The starting design was a 64-residue minibinder that laid two helices against coiled-coil-helix-coiled-coil-helix domain-containing protein 7, from Endopterygota.

Target sequence: MPRNPNAERDNPCLKEQELSFKCLNKNNFDRDKCEVYFANYNNCKEFWNKVRSDRRAQGIVPYLPPVEERAEIKADYMKTKPKL

Starting binder: SDDSEERVRELRKGLVRVKKFIREVKNQLRSSKNYSKKERKKLRKKLRKAKKTKGWIKDVLRQV

Folding the sequences together gives this model.
């Protein structure tokens, strides 16, 4: 079965998702022991959904930034809202 | 890549394990007429959390 070759491009939270799954594997799929990882994954999704929404409102395409721009965009957002 | 295929394999294994656990808890609930209300409530919480984990795994598999 072919892997999704665009996983990182399409999922800005791939690392956070992987960390959540690693925790489940390590802890026999006990979700309670992994809640901090799921919370981090959810926060990541909320952040990039906000970024997509802002870019859509401004007419900037693509709405999800290219991979190479994401670090700078995140840093810019953190200047006024250090916790997202 | 090979890392993505391994991730899918591990997710499918996890899905099988969670489905088996769900069946086991359902069987315990079915045979729990001598359990206290508190013990049965605990089993129902276990079941709810296991179903949540199952849904999460299925959602992740949809993305790959």
């Amino acid at each position: 079965m072919p892997r999704n070759p665009n996983a990182e491009r399409d999922n800005p939270c791939l690392k956070e998702q992987e960390l959540s799954f690693k925790c489940l594997n390590k802890n026999n799929f006990d979700r309670d022991k992994c809640e901090v990882y799921f919370a981090n994954y959810n926060n990541c999704k909320e952040f990039w959904n906000k970024v997509r929404s802002d870019r859509r409102a401004q007419g900037i395409v693509p709405y999800l930034p290219p991979v190479e721009e994401r670090a700078e965009i995140k840093a810019d957002y953190m200047k006024t809202k250090p916790k997202l | 890549s090979d890392d993505s295929e391994e991730r899918v394999r591990e997710l499918r294994k996890g899905l099988v394990r969670v489905k088996k656990f769900i069946r086991e808890v359902k069987n315990q609930l079915r045979s729990s007429k001598n359990y206290s209300k508190k013990e049965r409530k605990k089993l129902r919480k276990k079941l709810r959390k296991a179903k949540k984990t199952k849904g999460w795994i299925k959602d992740v598999l949809r993305q790959v």

On the binder's first helix, Arg7 formed a salt bridge with target Glu18, while Glu10 and Leu11 leaned on target Phe21. On the second, Lys49 paired with target Asp32, and Trp56 spread across target Gln17, Ser20, Phe21, Leu24 and Phe38. All structures and effects on binding here are a model's plausible guesses, not measurements.

The predicted verdict on the first candidate, p.Val8Asp/p.Lys49Gln, was an improvement. Binder position 49 traded its salt bridge for hydrogen bonds to target Asp32 and the backbone of target Arg31, while position 8 made no steady contact either way. Gln49 looked the likelier contributor, but the swaps were not separated. Both entered the current lead.

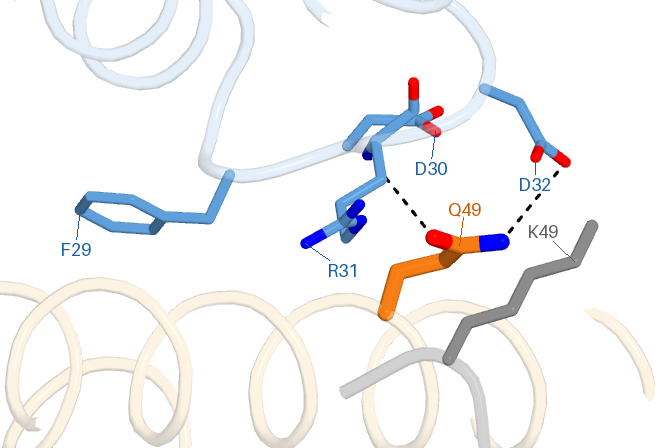
The p.Lys49Gln swap, with the old side chain gray, the new one orange, and target Phe29, Asp30, Arg31 and Asp32 blue. These views use one predicted model apiece and draw its polar contacts as dashes; the text counts only contacts that most of the models share.

Following p.Val60Ser, the binder was expected to hold the target less tightly. Valine had rested against target Gln17, and serine hydrogen-bonded to it instead. That bond apparently did not repay the lost packing, so Val60 stayed.

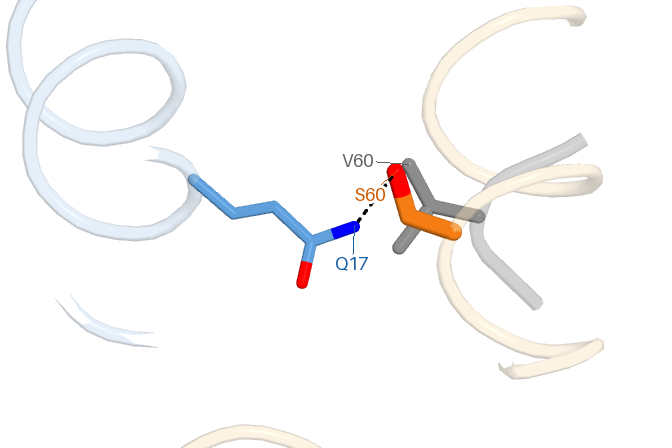
The p.Val60Ser swap beside target Gln17.

The computed effect of p.Ser1Thr/p.Trp56Tyr was much weaker binding. Binder position 1 had no steady contact before or after. Trp56 had covered a broad patch, by now including target Tyr41, whereas tyrosine reached only target Gln17 and Ser20. It hydrogen-bonded to both, but the smaller ring probably left too much hydrophobic surface uncovered.

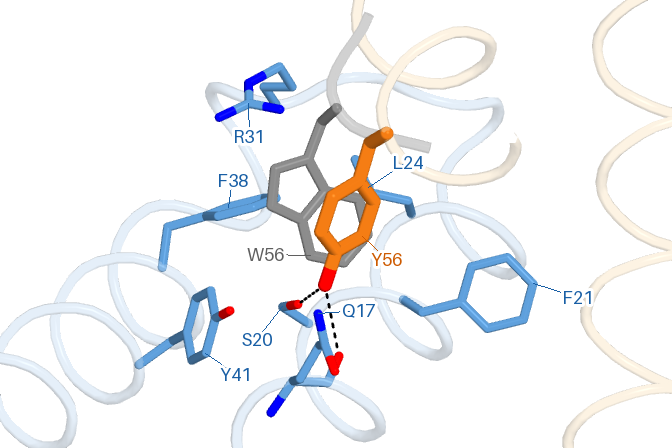
The p.Trp56Tyr swap among target Gln17, Ser20, Phe21, Leu24, Phe38 and Tyr41.

For the p.Leu11Phe/p.Lys45Met candidate, predicted affinity declined. Phenylalanine touched target Phe21 just as leucine had, but uncharged methionine gave up the salt bridge from binder Lys45 to target Asp32. Binder Gln49 also lost its hydrogen bond to that aspartate. Either swap could have been responsible.

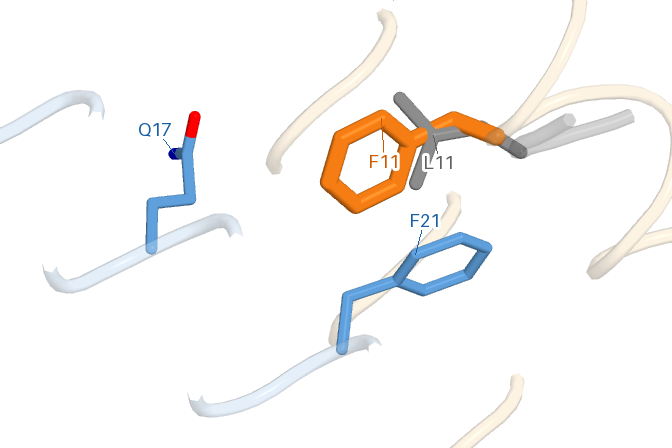
The p.Leu11Phe swap near target Gln17 and Phe21.

Placed in the current lead, p.Lys52Asp seemed unfavorable to modelled binding. Lysine had lain against target Arg31 despite their shared positive charge, while aspartate made no lasting contact. The reach of a long side chain may have mattered more here than opposite charges.

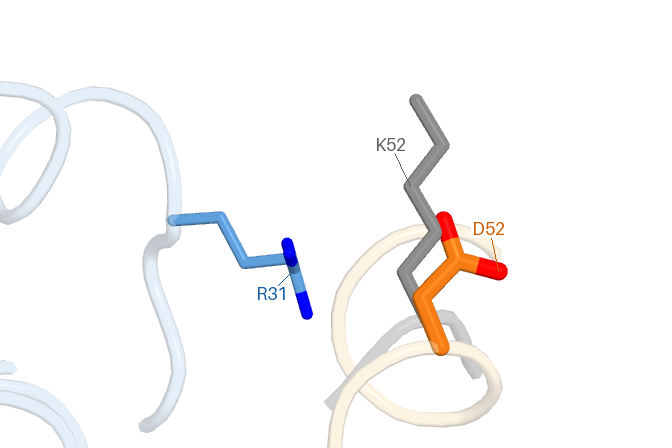
The p.Lys52Asp swap beside target Arg31.

The model suggested that p.Ser4Asp left affinity lower than before. Serine had only grazed target Asn4, and aspartate only grazed target Arg3, which did little to explain the result. Farther away, binder Phe21, Gln49 and Ile57 each lost a contact.

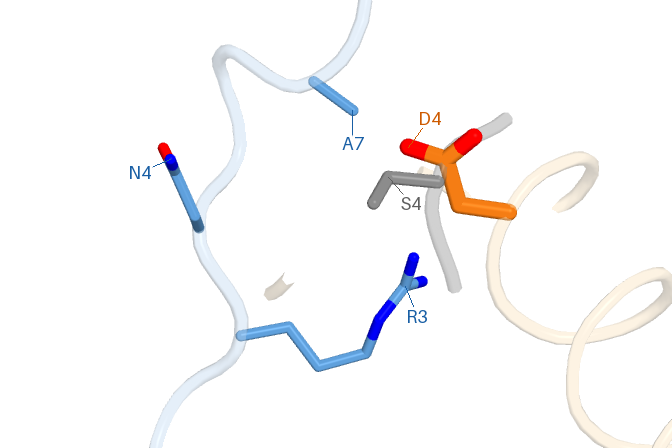
The p.Ser4Asp swap near target Arg3, Asn4 and Ala7.

In sum, p.Glu10Lys was a large predicted setback. Lysine settled against target Phe21, which glutamate had merely brushed in the current lead. Along the same helix, however, binder Arg7 left target Leu14, binder Phe21 left target Phe29, and binder Arg17 moved its hydrogen bond from target Asn25 to Asn28. The charge reversal may have shifted how the helix sat.

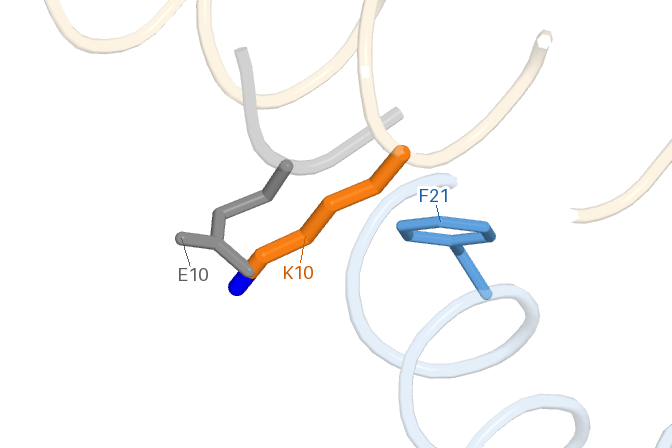
The p.Glu10Lys swap beside target Phe21.

After p.Leu11Lys, the binder was predicted to grip the target more tightly. Lysine kept leucine's contact with target Phe21 and added a salt bridge to target Glu18. Its hydrocarbon stem and charged tip seemed well suited to an aromatic ring beside an acid. This candidate became the current lead.

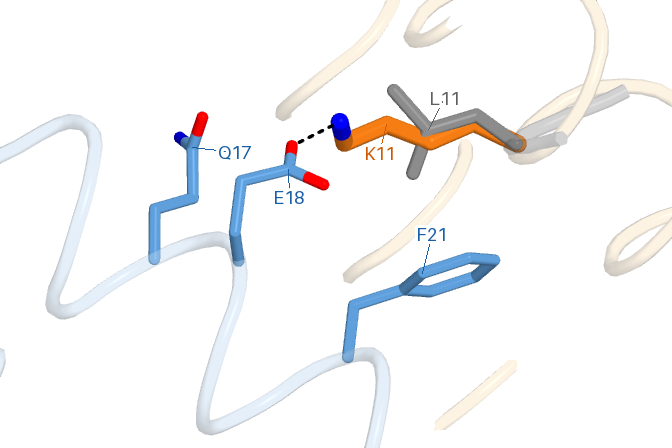
The p.Leu11Lys swap with target Gln17, Glu18 and Phe21.

The expected effect of p.Phe21Leu/p.Thr53Tyr was far weaker binding. At binder position 21, leucine kept the contact with target Phe29 but lost target Asn28. At 53, tyrosine reached target Arg31 but forfeited threonine's hydrogen bond to the backbone of target Phe29. Binder Lys45 and Gln49 lost polar links too, perhaps through crowding by the tyrosine, though neither swap was tested alone.

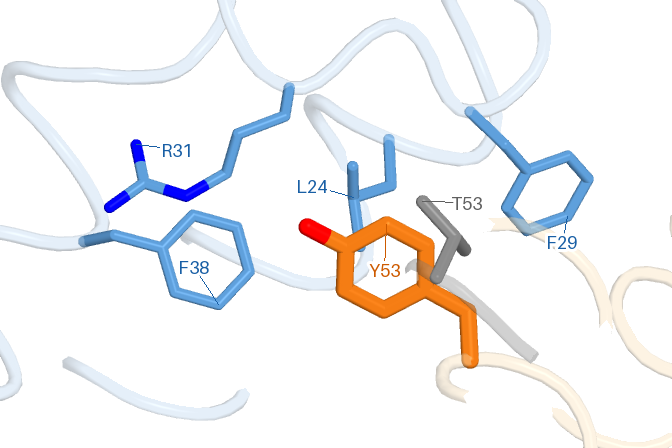
The p.Thr53Tyr swap among target Leu24, Phe29, Arg31 and Phe38.

For p.Gln49Arg, computed affinity fell. Arginine formed a salt bridge with target Asp32 at the cost of glutamine's hydrogen bond to the backbone of target Arg31, and binder Arg17, Val18 and Phe21 each shed a contact. Holding the target's backbone appeared more useful here than pairing charges.

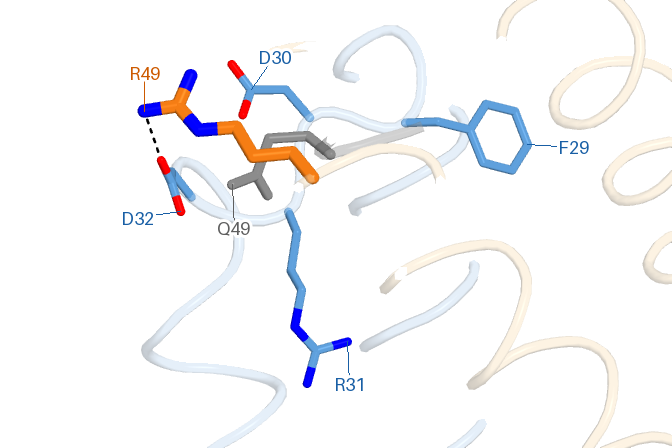
The p.Gln49Arg swap alongside target Phe29 through Asp32.

Introduced into the current lead, p.Thr53Ser appeared favorable to predicted binding. Serine kept the same packing against target Leu24 and Phe29 and the same hydrogen bond to the latter's backbone. Dropping a methyl group may have let the neighbors settle, since binder Arg17 regained target Phe29 and binder Gln49 bonded to the backbone of target Asp32. Ser53 was carried forward.

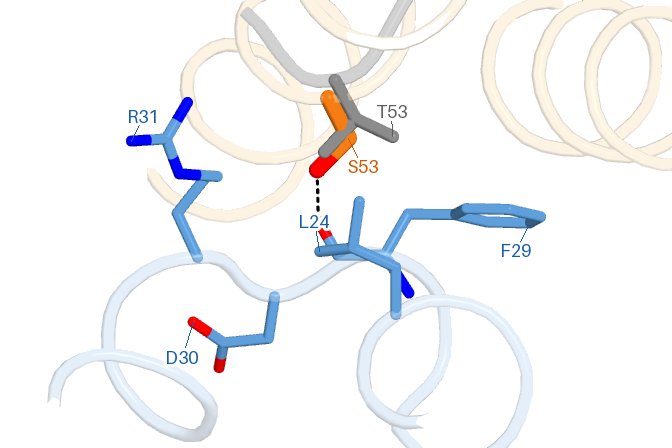
The p.Thr53Ser swap with target Leu24, Phe29, Asp30 and Arg31.

According to the model, p.Lys11Gln/p.Ser53Thr left affinity far lower. Neutral glutamine lost the salt bridge to target Glu18 and only skimmed target Gln17 and Phe21. Threonine kept serine's contacts but undid the previous helpful swap, so both changes plausibly contributed.

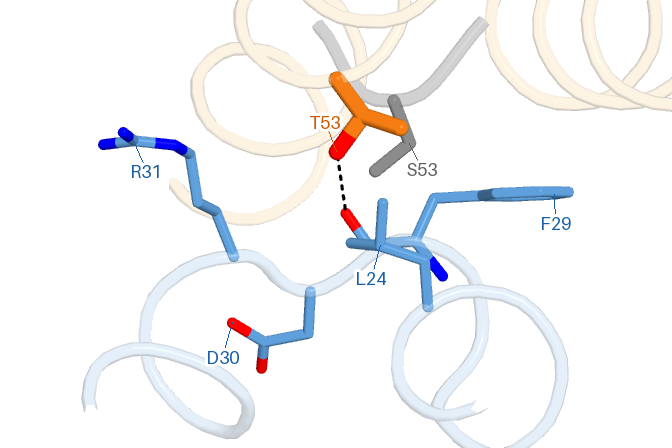
The p.Ser53Thr swap with target Leu24, Phe29, Asp30 and Arg31.

The p.Arg7Tyr/p.Val18His candidate amounted to a major computed setback. Binder Arg7 had lain across target Leu14 and Glu18, and binder Val18 against target Phe29. The model could not place the altered binder reliably, leaving no new contacts to explain the drop or divide the blame.

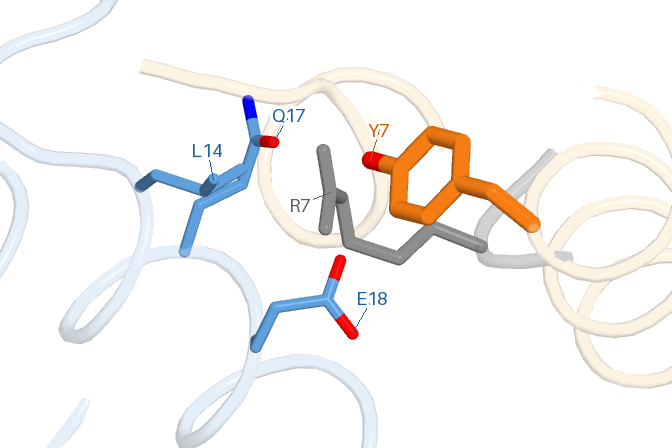
The p.Arg7Tyr swap, laid onto the earlier design's pose, near target Leu14, Gln17 and Glu18.

Following p.Lys11Leu/p.Trp56Leu, the binder was expected to attach much less tightly. Leu11 still met target Phe21 but could not pair with target Glu18. Leu56 retained only target Phe21 and Phe38 from tryptophan's wide footprint. Both losses probably counted, hinting that position 56 needed size as well as hydrophobicity.

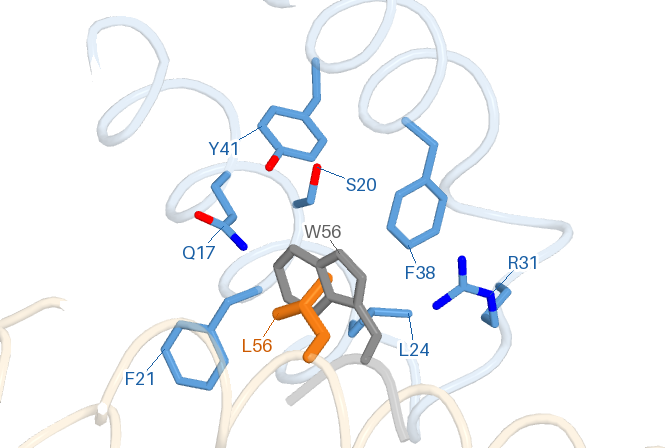
The p.Trp56Leu swap among target Gln17, Ser20, Phe21, Leu24, Phe38 and Tyr41.

The modelled effect of p.Gln49Glu was that binding grew neither appreciably stronger nor weaker. Glutamate kept the hydrogen bond to the backbone of target Asp32, lost the one to target Arg31, and pressed against target Asp30 and Asp32. Extra packing may have offset the lost bond and the nearby like charge. The current lead kept Gln49.

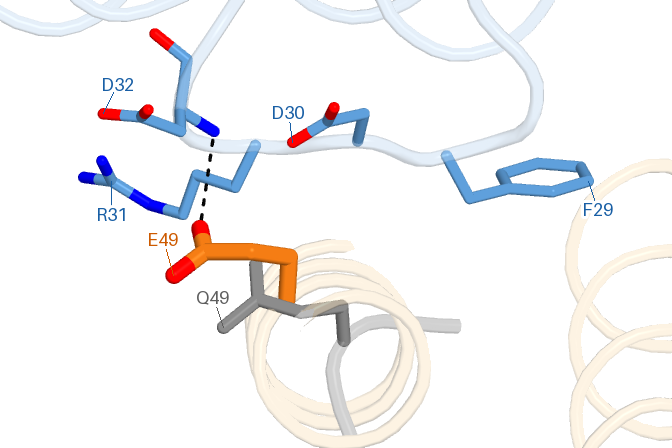
The p.Gln49Glu swap alongside target Phe29 through Asp32.

For p.Gln49Glu/p.Trp56Asn, predicted affinity dropped steeply. No trustworthy pose emerged, so the new contacts were unknown. Because p.Gln49Glu alone had been about neutral, the loss pointed to position 56, where a small polar asparagine presumably could not replace tryptophan's broad ring system.

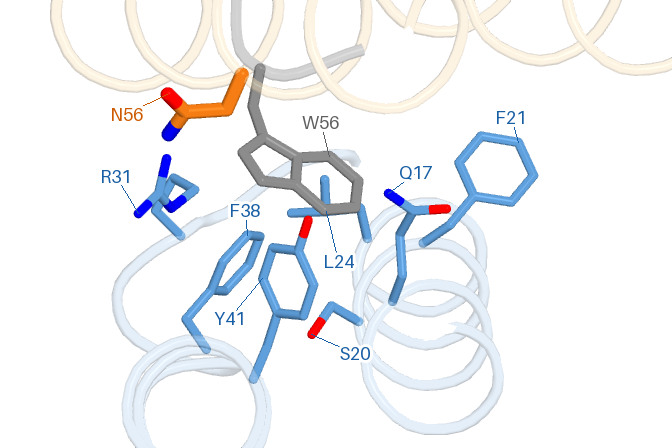
The p.Trp56Asn swap, laid onto the earlier design's pose, among target Gln17, Ser20, Phe21, Leu24, Phe38 and Tyr41.

Set into the current lead, p.Ala50Lys seemed strongly unfavorable to computed binding. Alanine had sat just within reach of target Phe29, and with lysine the binder's placement became uncertain. There may have been no room for a long, charged side chain, but no contacts could confirm that.

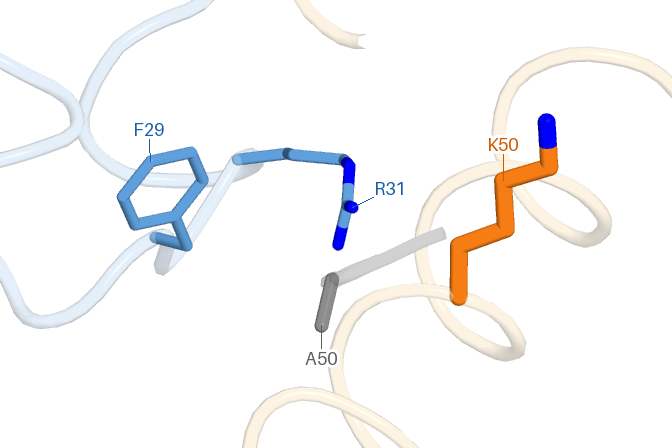
The p.Ala50Lys swap near target Phe29 and Arg31.

The best design overall carried p.Val8Asp/p.Leu11Lys/p.Lys49Gln/p.Thr53Ser. It had a confidently modelled interface and was predicted to bind far better than the start.

Final binder: SDDSEERDREKRKGLVRVKKFIREVKNQLRSSKNYSKKERKKLRKKLRQAKKSKGWIKDVLRQV

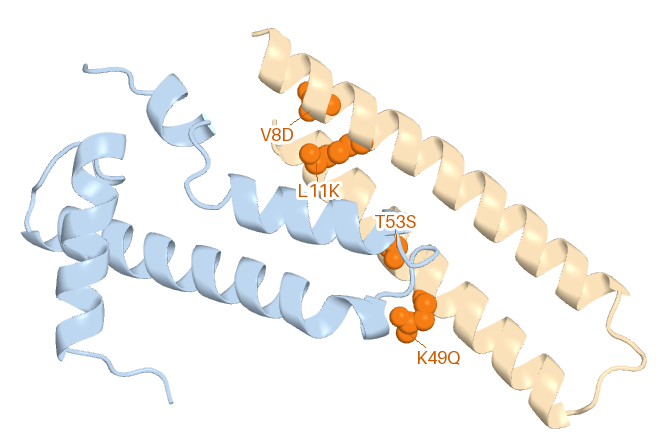
The final complex, with the target pale blue, the binder pale orange, and side chains that differ from the start as orange spheres.

Against this target, the predictions favored a second helix anchored by Trp56, covering the patch around target Phe21, Leu24 and Phe38. Around that anchor they preferred a small hydrogen-bonding serine at 53, a backbone-binding glutamine or glutamate at 49, a long lysine at 52 and a nonpolar valine at 60. On the first helix they favored Lys11, which served both target Phe21 and Glu18. Binder Arg7, Val18, Phe21 and Lys45 also looked worth keeping, although each was changed only alongside another swap.

The predictions argued against smaller residues at binder position 56, lysine at 10 or 50, arginine at 49, aspartate at 4 or 52, and probably bulk at 53. A new polar bond tended to pay off when it preserved the residue's existing contacts, as with Lys11, and to disappoint when it displaced useful packing, as with Ser60.